Molecular recognition of a DUF924 protein by a helical minibinder

The target, a DUF924 domain-containing protein from Pseudomonadota, presents a largely helical site where aromatic and aliphatic side chains lie among arginines and carboxylates. A binder must cover the nonpolar surface while compensating any polar groups it takes away from water. The candidate here is an 85-residue minibinder.

Target sequence: MTSAIDIPEWNAVLDFWFPERCRPDFDVRSHQEYWVWRMRGGADEEIVARFTETAEAAARDELGHWADDPHGRLALIIALDQFPRSIWRDRPT

Starting binder sequence: SELAQLAFEYFMVYLEARESGRGADRILKQMLELFAQFRSERGERERRKSREIERFFREMRRESPRLTTEEIIRKFMELLRRISQ

Structure prediction before any mutation:
């Protein structure tokens, strides 16, 4: 099932979080450089623009079906734990 | 392989959570549950790989507060080498 209408909802989250994720030669340390940039706010505007509704739906427990697939579960973890850090950055934890 | 790629992606999210100081143990728990399920549902070759991955994350859950990020990465890369055979 590879048609455009069957693309998993969560695929955009993983493509954003893991650019070149299907490349086995991609270095763990290069991924660290990318996420440090995100942690310092480098991706905040893109996350707000693309993933605010996703983060809100995840927080409302509306995306539970993502967890039926191992990749979807990872995307849900990202939506619950990571997107809020960019969307609501000015709120202390 | 599929298992190795999945382990890698989860490991990267774990590293991010560890550095931010929030959520790392929850991710390790999710990985343990996931790879334990794969161990019970797969053939013998995949069960061996899943068992090794599960053991790695169980050990990380116990030991990672005392390890540097560099040590954790080195241990994970050793795991990937073993399961990619």
């Amino acid at each position: 099932m590879t048609s455009a209408i069957d693309i998993p909802e969560w695929n955009a989250v993983l493509d954003f979080w893991f650019p070149e994720r299907c490349r086995p030669d991609f270095d763990v340390r290069s991924h660290q450089e990318y996420w440090v940039w995100r942690m310092r706010g480098g991706a905040d505007e893109e996350i707000v623009a693309r993933f605010t509704e996703t983060a809100e739906a995840a927080a409302r427990d509306e995306l539970g079906h993502w967890a039926d697939d191992p990749h979807g579960r990872l995307a849900l973890i990202i939506a619950l734990d990571q997107f809020p850090r960019s969307i609501w950055r000015d709120r202390p934890t | 392989s599929e298992l190795a790629q999945l382990a890698f992606e989860y490991f990267m999210v774990y590293l991010e959570a560890r550095e931010s100081g929030r959520g790392a143990d929850r991710i390790l728990k999710q990985m343990l549950e996931l790879f334990a399920q794969f161990r019970s549902e797969r053939g013998e070759r995949e069960r061996r790989k899943s068992r090794e991955i599960e053991r790695f994350f169980r050990e990380m859950r116990r030991e990672s507060p005392r390890l540097t990020t560099e040590e954790i990465i080195r241990k994970f890369m050793e795991l990937l080498r073993r399961i990619s055979q």

Every structure and every effect on binding described here comes from computation, not experiment. Binder residues are spelled out (glutamate 16), while three-letter names (Trp17) denote target residues. Each mutant is compared with the parent sequence, the best design up to that point.

1. Changing glutamine 5 to threonine, glutamate 16 to isoleucine and arginine 26 to lysine is predicted to weaken binding greatly. No reliable complex emerges. In the parent, glutamate 16 on the first helix hydrogen-bonds to Trp17, lies against Trp35 and forms a salt bridge with Arg38. Isoleucine can supply neither polar interaction, a plausible cost, although the simultaneous change to the Asp81 partner, arginine 26, may also count.

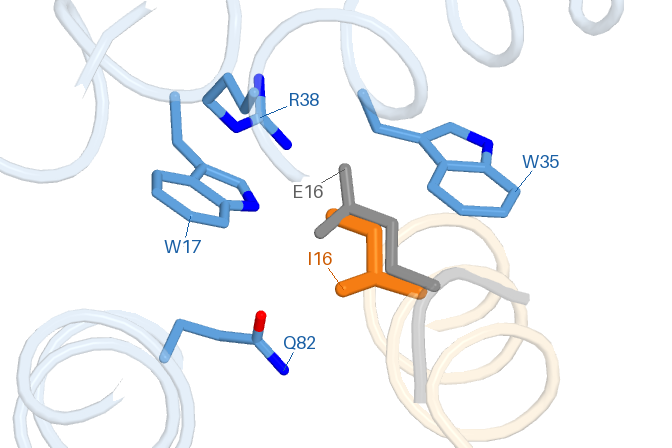
Glutamate 16 to isoleucine, laid onto the parent's pose near Trp17, Trp35 and Arg38, with the old side chain gray, the new one orange and target residues blue. Here and below, any dashes link polar atoms that lie close in one sampled model; the text follows the consensus of the predictions, so the two can differ.

2. The combination of glutamate 16 to aspartate, glutamate 19 to glutamine and methionine 77 to alanine is predicted to be harmless. The shorter carboxylate keeps the bonds to Trp17 and Arg38 and adds a hydrogen bond to His31, suggesting that charge matters more than length. Position 19 retains Trp35 but loses Met39, and position 77 on the fourth helix leaves Val28. Without a gain, the parent stays.

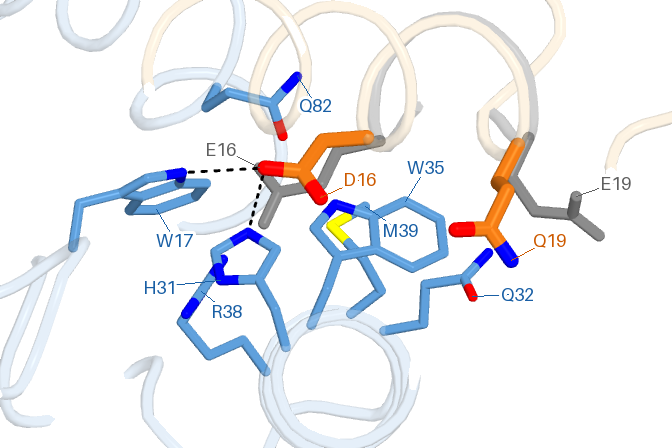
Glutamate 16 to aspartate and glutamate 19 to glutamine, with Trp17, His31, Trp35, Arg38 and Met39.

3. With glutamine 5 to tyrosine, glutamate 19 to aspartate and serine 20 to valine, predicted affinity is essentially unchanged. The tyrosine finds a target loop at Arg23, Pro24 and Phe26, and aspartate still touches Trp35. Valine exchanges a hydrogen bond to Arg85 for nonpolar contact with Arg85 and Met39. These positions appear tolerant, but the added contact brings no net benefit.

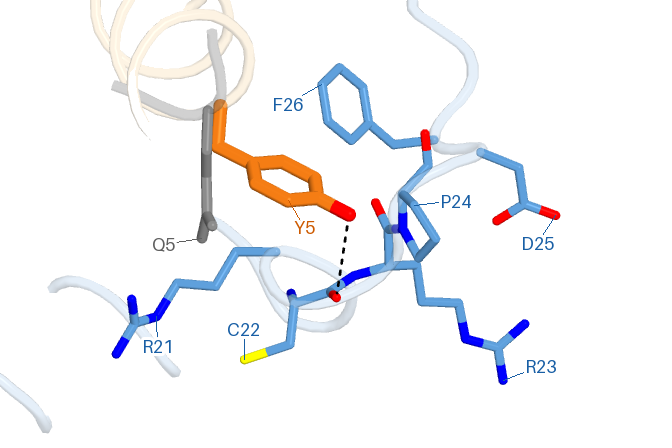
Glutamine 5 to tyrosine beside Arg23, Pro24 and Phe26.

4. Mutating valine 13 to methionine and glutamate 16 to glutamine is expected to hurt badly. The binder's placement becomes uncertain. Valine 13 normally sits against Leu74 and Ile78, where a longer chain may not fit, while glutamine has the shape of glutamate without the charge that pairs with Arg38. Either could be responsible.

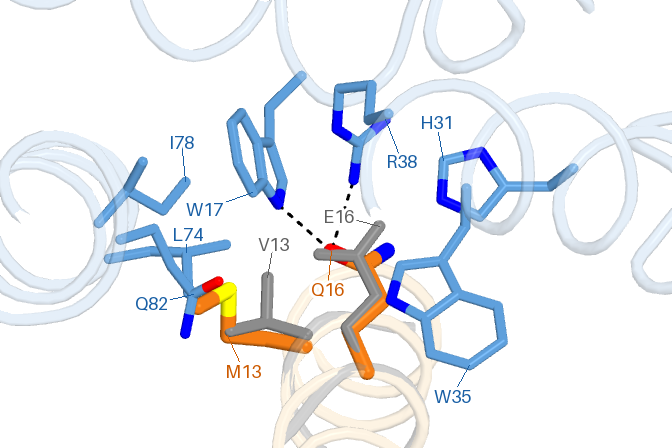
Valine 13 to methionine and glutamate 16 to glutamine among Trp17, Arg38, Leu74 and Ile78.

5. Predicted affinity falls with arginine 26 to leucine and methionine 77 to isoleucine. Position 26, on the second helix, loses its salt bridge to Asp81, and position 77 no longer reaches Val28. Since mutant 2 gives up that Val28 contact without net harm, the salt bridge is the likelier loss.

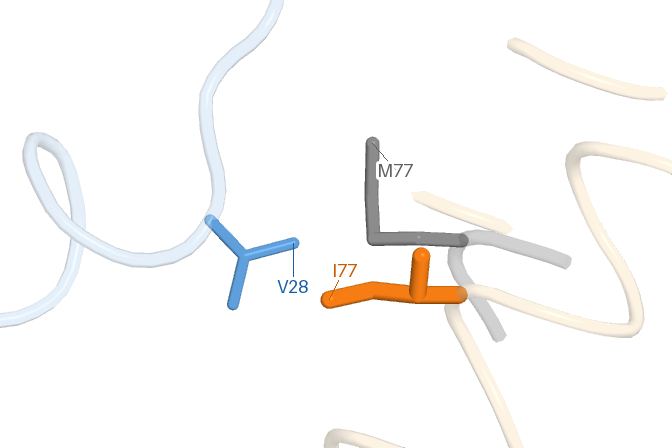
Methionine 77 to isoleucine near Val28.

6. Together, tyrosine 10 to histidine, valine 13 to isoleucine and arginine 22 to histidine are predicted to be very harmful. The model cannot settle on a bound arrangement. The parent's tyrosine rests on Leu74 and hydrogen-bonds to the backbone at Pro70 and Leu74, a reach histidine probably lacks. The mutant also enlarges position 13 and alters a loop residue that touches Arg85, so the cause is unresolved.

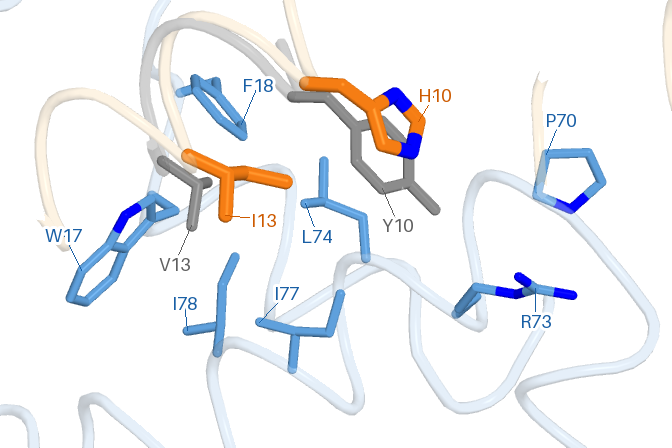
Tyrosine 10 to histidine and valine 13 to isoleucine, laid onto the parent's pose near Pro70, Leu74 and Ile78.

7. Converting methionine 12 to glutamate, glutamate 16 to glutamine and isoleucine 73 to glutamine is predicted to weaken binding severely. No trustworthy structure results. In the parent, methionine 12 covers Phe18, Val28 and His31, and isoleucine 73 also meets Val28. Polar groups there would be costly to bury, and position 16 again loses its charge.

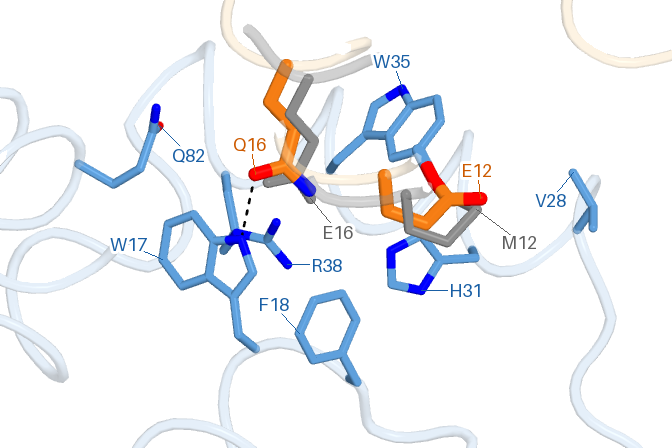
Methionine 12 to glutamate and glutamate 16 to glutamine, with Phe18, Val28, His31 and Arg38.

8. For glutamate 16 to isoleucine, glutamine 30 to histidine and threonine 69 to serine, predicted affinity drops steeply. The complex is again poorly defined. Threonine 69 only grazes Gln32 in the parent, whereas glutamine 30 hydrogen-bonds to Arg73 and touches Ile77. Histidine may fit poorly there, but the recurring suspect is the missing carboxylate at 16.

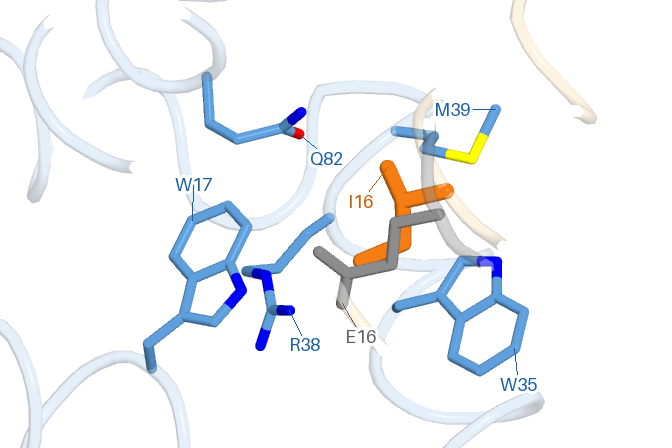
Glutamate 16 to isoleucine near Trp17, Trp35 and Arg38.

9. The pair glutamine 5 to methionine and tyrosine 10 to leucine is expected to hurt greatly. No dependable binding mode is found. Position 5 has no stable contact in the parent and accepts tyrosine in mutant 3, which points to position 10. Leucine is hydrophobic but has no hydroxyl to offer the target's backbone.

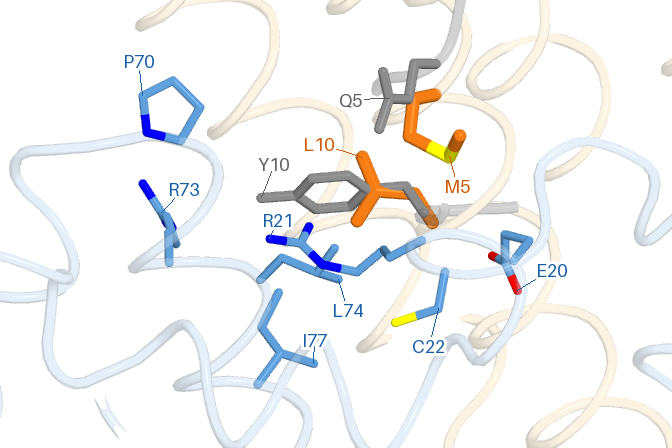
Tyrosine 10 to leucine and glutamine 5 to methionine, with Arg21, Pro70 and Leu74.

10. Introducing glutamate 9 to valine, glutamine 30 to methionine and glutamate 33 to tyrosine is predicted to be strongly harmful. The binder has no convincing position on the target. In the parent, glutamate 9 lies against Phe18, and the other two residues are near Arg73. Removing two acids and a hydrogen-bonding amide may suit this arginine-rich site poorly, though no single mutation can be blamed.

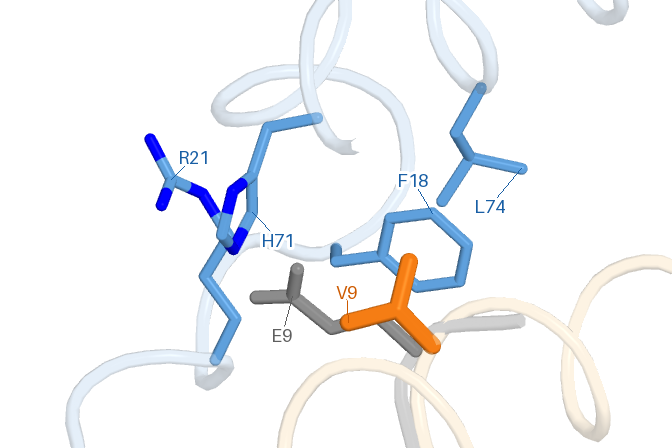
Glutamate 9 to valine near Phe18, Arg21, His71 and Leu74.

11. Glutamine 5 to threonine with phenylalanine 8 to tyrosine leaves predicted binding about level. Threonine makes no lasting contact. The ring at 8 trades Val28 and His31 for Glu20, to which its new hydroxyl hydrogen-bonds. Glutamate 9 gains a salt bridge to Arg21 while glutamate 19 loses Met39, and the exchanges seem to cancel.

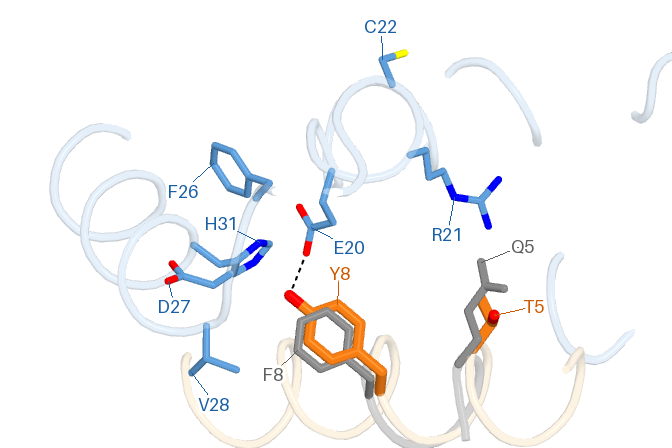
Phenylalanine 8 to tyrosine and glutamine 5 to threonine, with Glu20, Arg21, Val28 and His31.

12. Changing glutamate 16 to arginine and glutamate 33 to arginine is predicted to weaken binding sharply. The docking geometry becomes unreliable. These charge reversals would set cations beside Arg38 and Arg73, so repulsion is a reasonable inference, especially at the more closely engaged position 16.

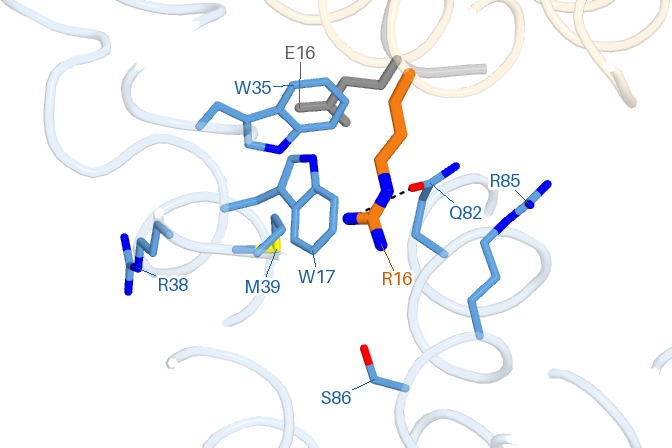
Glutamate 16 to arginine among Trp17, Trp35, Arg38 and Arg85.

13. With glutamine 30 to alanine and methionine 77 to glutamate, predicted affinity rises. Alanine gives up the hydrogen bond to Arg73 and the contact with Ile77, but sits against Arg73. Glutamate 77 exchanges Val28 for a salt bridge to Arg29. On the first helix, alanine 4 and glutamine 5 now reach Phe26, and phenylalanine 8 reaches Asp27. The new ion pair and a subtly different seating may both contribute. This mutant becomes the parent sequence.

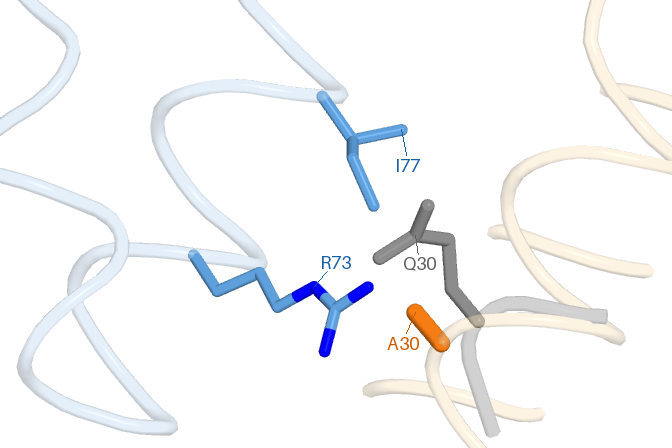
Glutamine 30 to alanine beside Arg73 and Ile77.

14. Mutating glutamate 16 to tryptophan and arginine 26 to serine is expected to hurt severely. The indole touches Trp17, Trp35, Arg38 and Met39 and hydrogen-bonds to Gln82, but the parent's salt bridges from this position to Arg38 and Arg85 vanish. Serine abandons Asp81 and Ile77, and alanine 30 loses Arg73. Broad aromatic contact apparently cannot make up for the lost ion pairs.

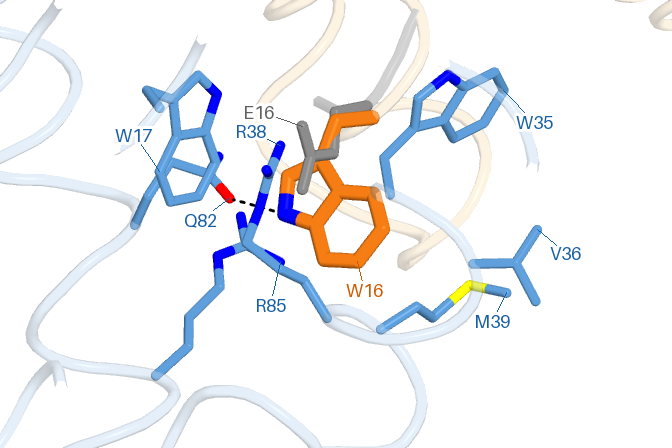
Glutamate 16 to tryptophan, with Trp17, Trp35, Arg38, Met39 and Gln82.

15. The set serine 20 to glutamate, leucine 34 to isoleucine and arginine 74 to tryptophan is predicted to be neutral. Glutamate 20 bonds to Gln82 and Arg85, isoleucine keeps Pro70, and a positive charge near Arg29 disappears. These seemingly favorable changes may be offset as alanine 4 loses Phe26 and methionine 12 loses Phe18. The parent is retained.

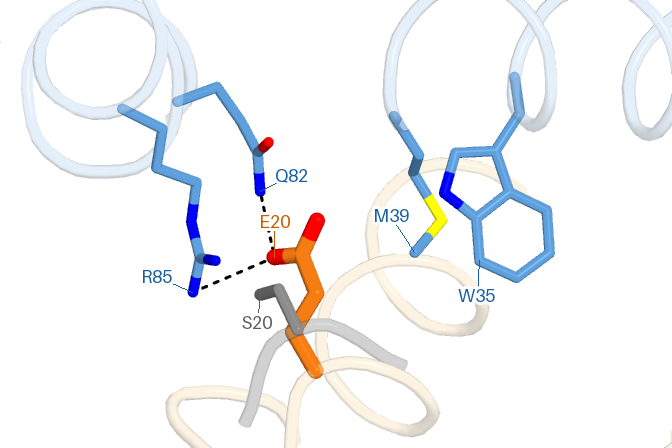
Serine 20 to glutamate near Gln82 and Arg85.

16. Serine 1 to valine, alanine 30 to leucine and leucine 80 to tyrosine are jointly predicted to weaken binding. Leucine 30 meets Ile77 instead of Arg73, and positions 1, 4, 5 and 80 all lose touch with Phe26. Bulk at 30 may shift the binder, or the changes at 1 and 80 may release Phe26 directly.

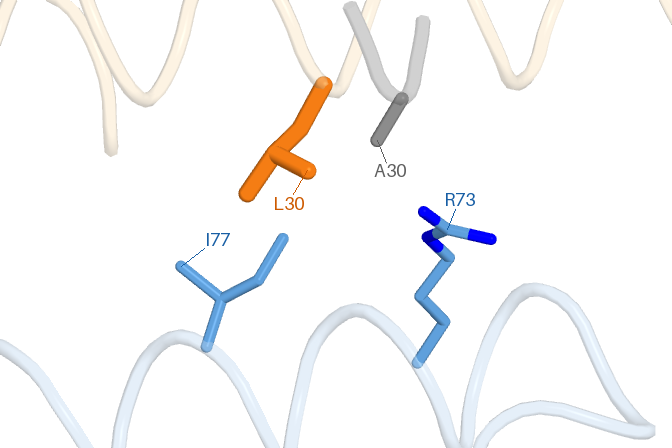
Alanine 30 to leucine beside Arg73 and Ile77.

17. Combining isoleucine 27 to threonine, leucine 34 to valine and lysine 49 to isoleucine is predicted to be helpful. Threonine only brushes Ile77, valine preserves the Pro70 contact, and position 49 on the third helix stays clear of the target. Arginine 26 gains Leu80, while methionine 12 loses Phe18 and phenylalanine 76 loses Val28. The contacts do not readily explain the gain. All three mutations pass into the parent sequence.

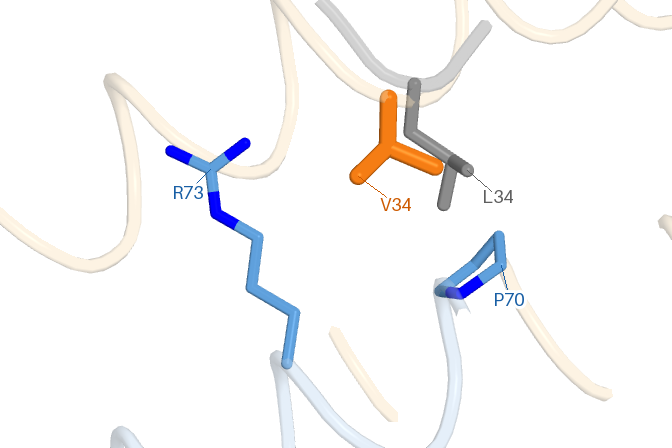
Leucine 34 to valine near Pro70 and Arg73.

18. Predicted affinity declines with phenylalanine 8 to arginine and glutamate 16 to aspartate. Arginine retains none of the ring's contacts with Glu20, Phe26, Asp27, Val28 and His31, although residues 11 and 12 pick up some nearby surface. Aspartate hydrogen-bonds to Trp17, His31 and Trp35 but this time misses Arg38. Its tolerance in mutant 2 suggests that the lost ring matters, though the absent salt bridge may add to the cost.

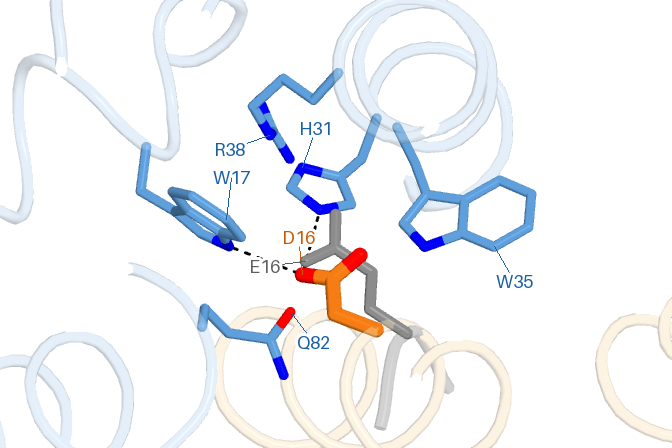
Glutamate 16 to aspartate, with Trp17, His31, Trp35 and Arg38.

The best design overall is mutant 17, which carries alanine 30 and glutamate 77 along with threonine 27, valine 34 and isoleucine 49. It is predicted to bind far more strongly than the starting design, with a confidently modelled interface.

Final binder sequence: SELAQLAFEYFMVYLEARESGRGADRTLKAMLEVFAQFRSERGERERRISREIERFFREMRRESPRLTTEEIIRKFEELLRRISQ

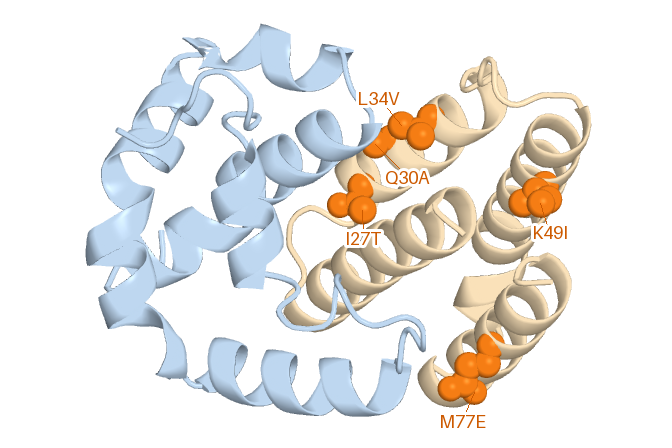
The final complex, with the target pale blue, the binder pale orange and side chains that differ from the start as orange spheres.

For this target, the predictions favor a first helix that combines nonpolar contact with well-placed polar groups. They favor a carboxylate at 16, glutamate most dependably, for Trp17 and Arg38, and tyrosine at 10 for the backbone at Pro70 and Leu74. An aromatic ring at 8, methionine at 12 and a compact valine at 13 cover the surface around Val28, His31, Phe18 and Leu74. On the other helices, the favored pattern is arginine 26 opposite Asp81, a small residue at 30, an aliphatic one at 34 against Pro70, and acids at 33 facing Arg73 and at 70 and 77 facing Arg29. Positions 5, 19 and 20 appear permissive.

The predictions disfavor neutral or positive residues at 16, replacement of tyrosine 10 or arginine 26, charge at 8 or 12, and added bulk at 13 or 30. Because every mutant carries several mutations, each of these preferences remains an inference.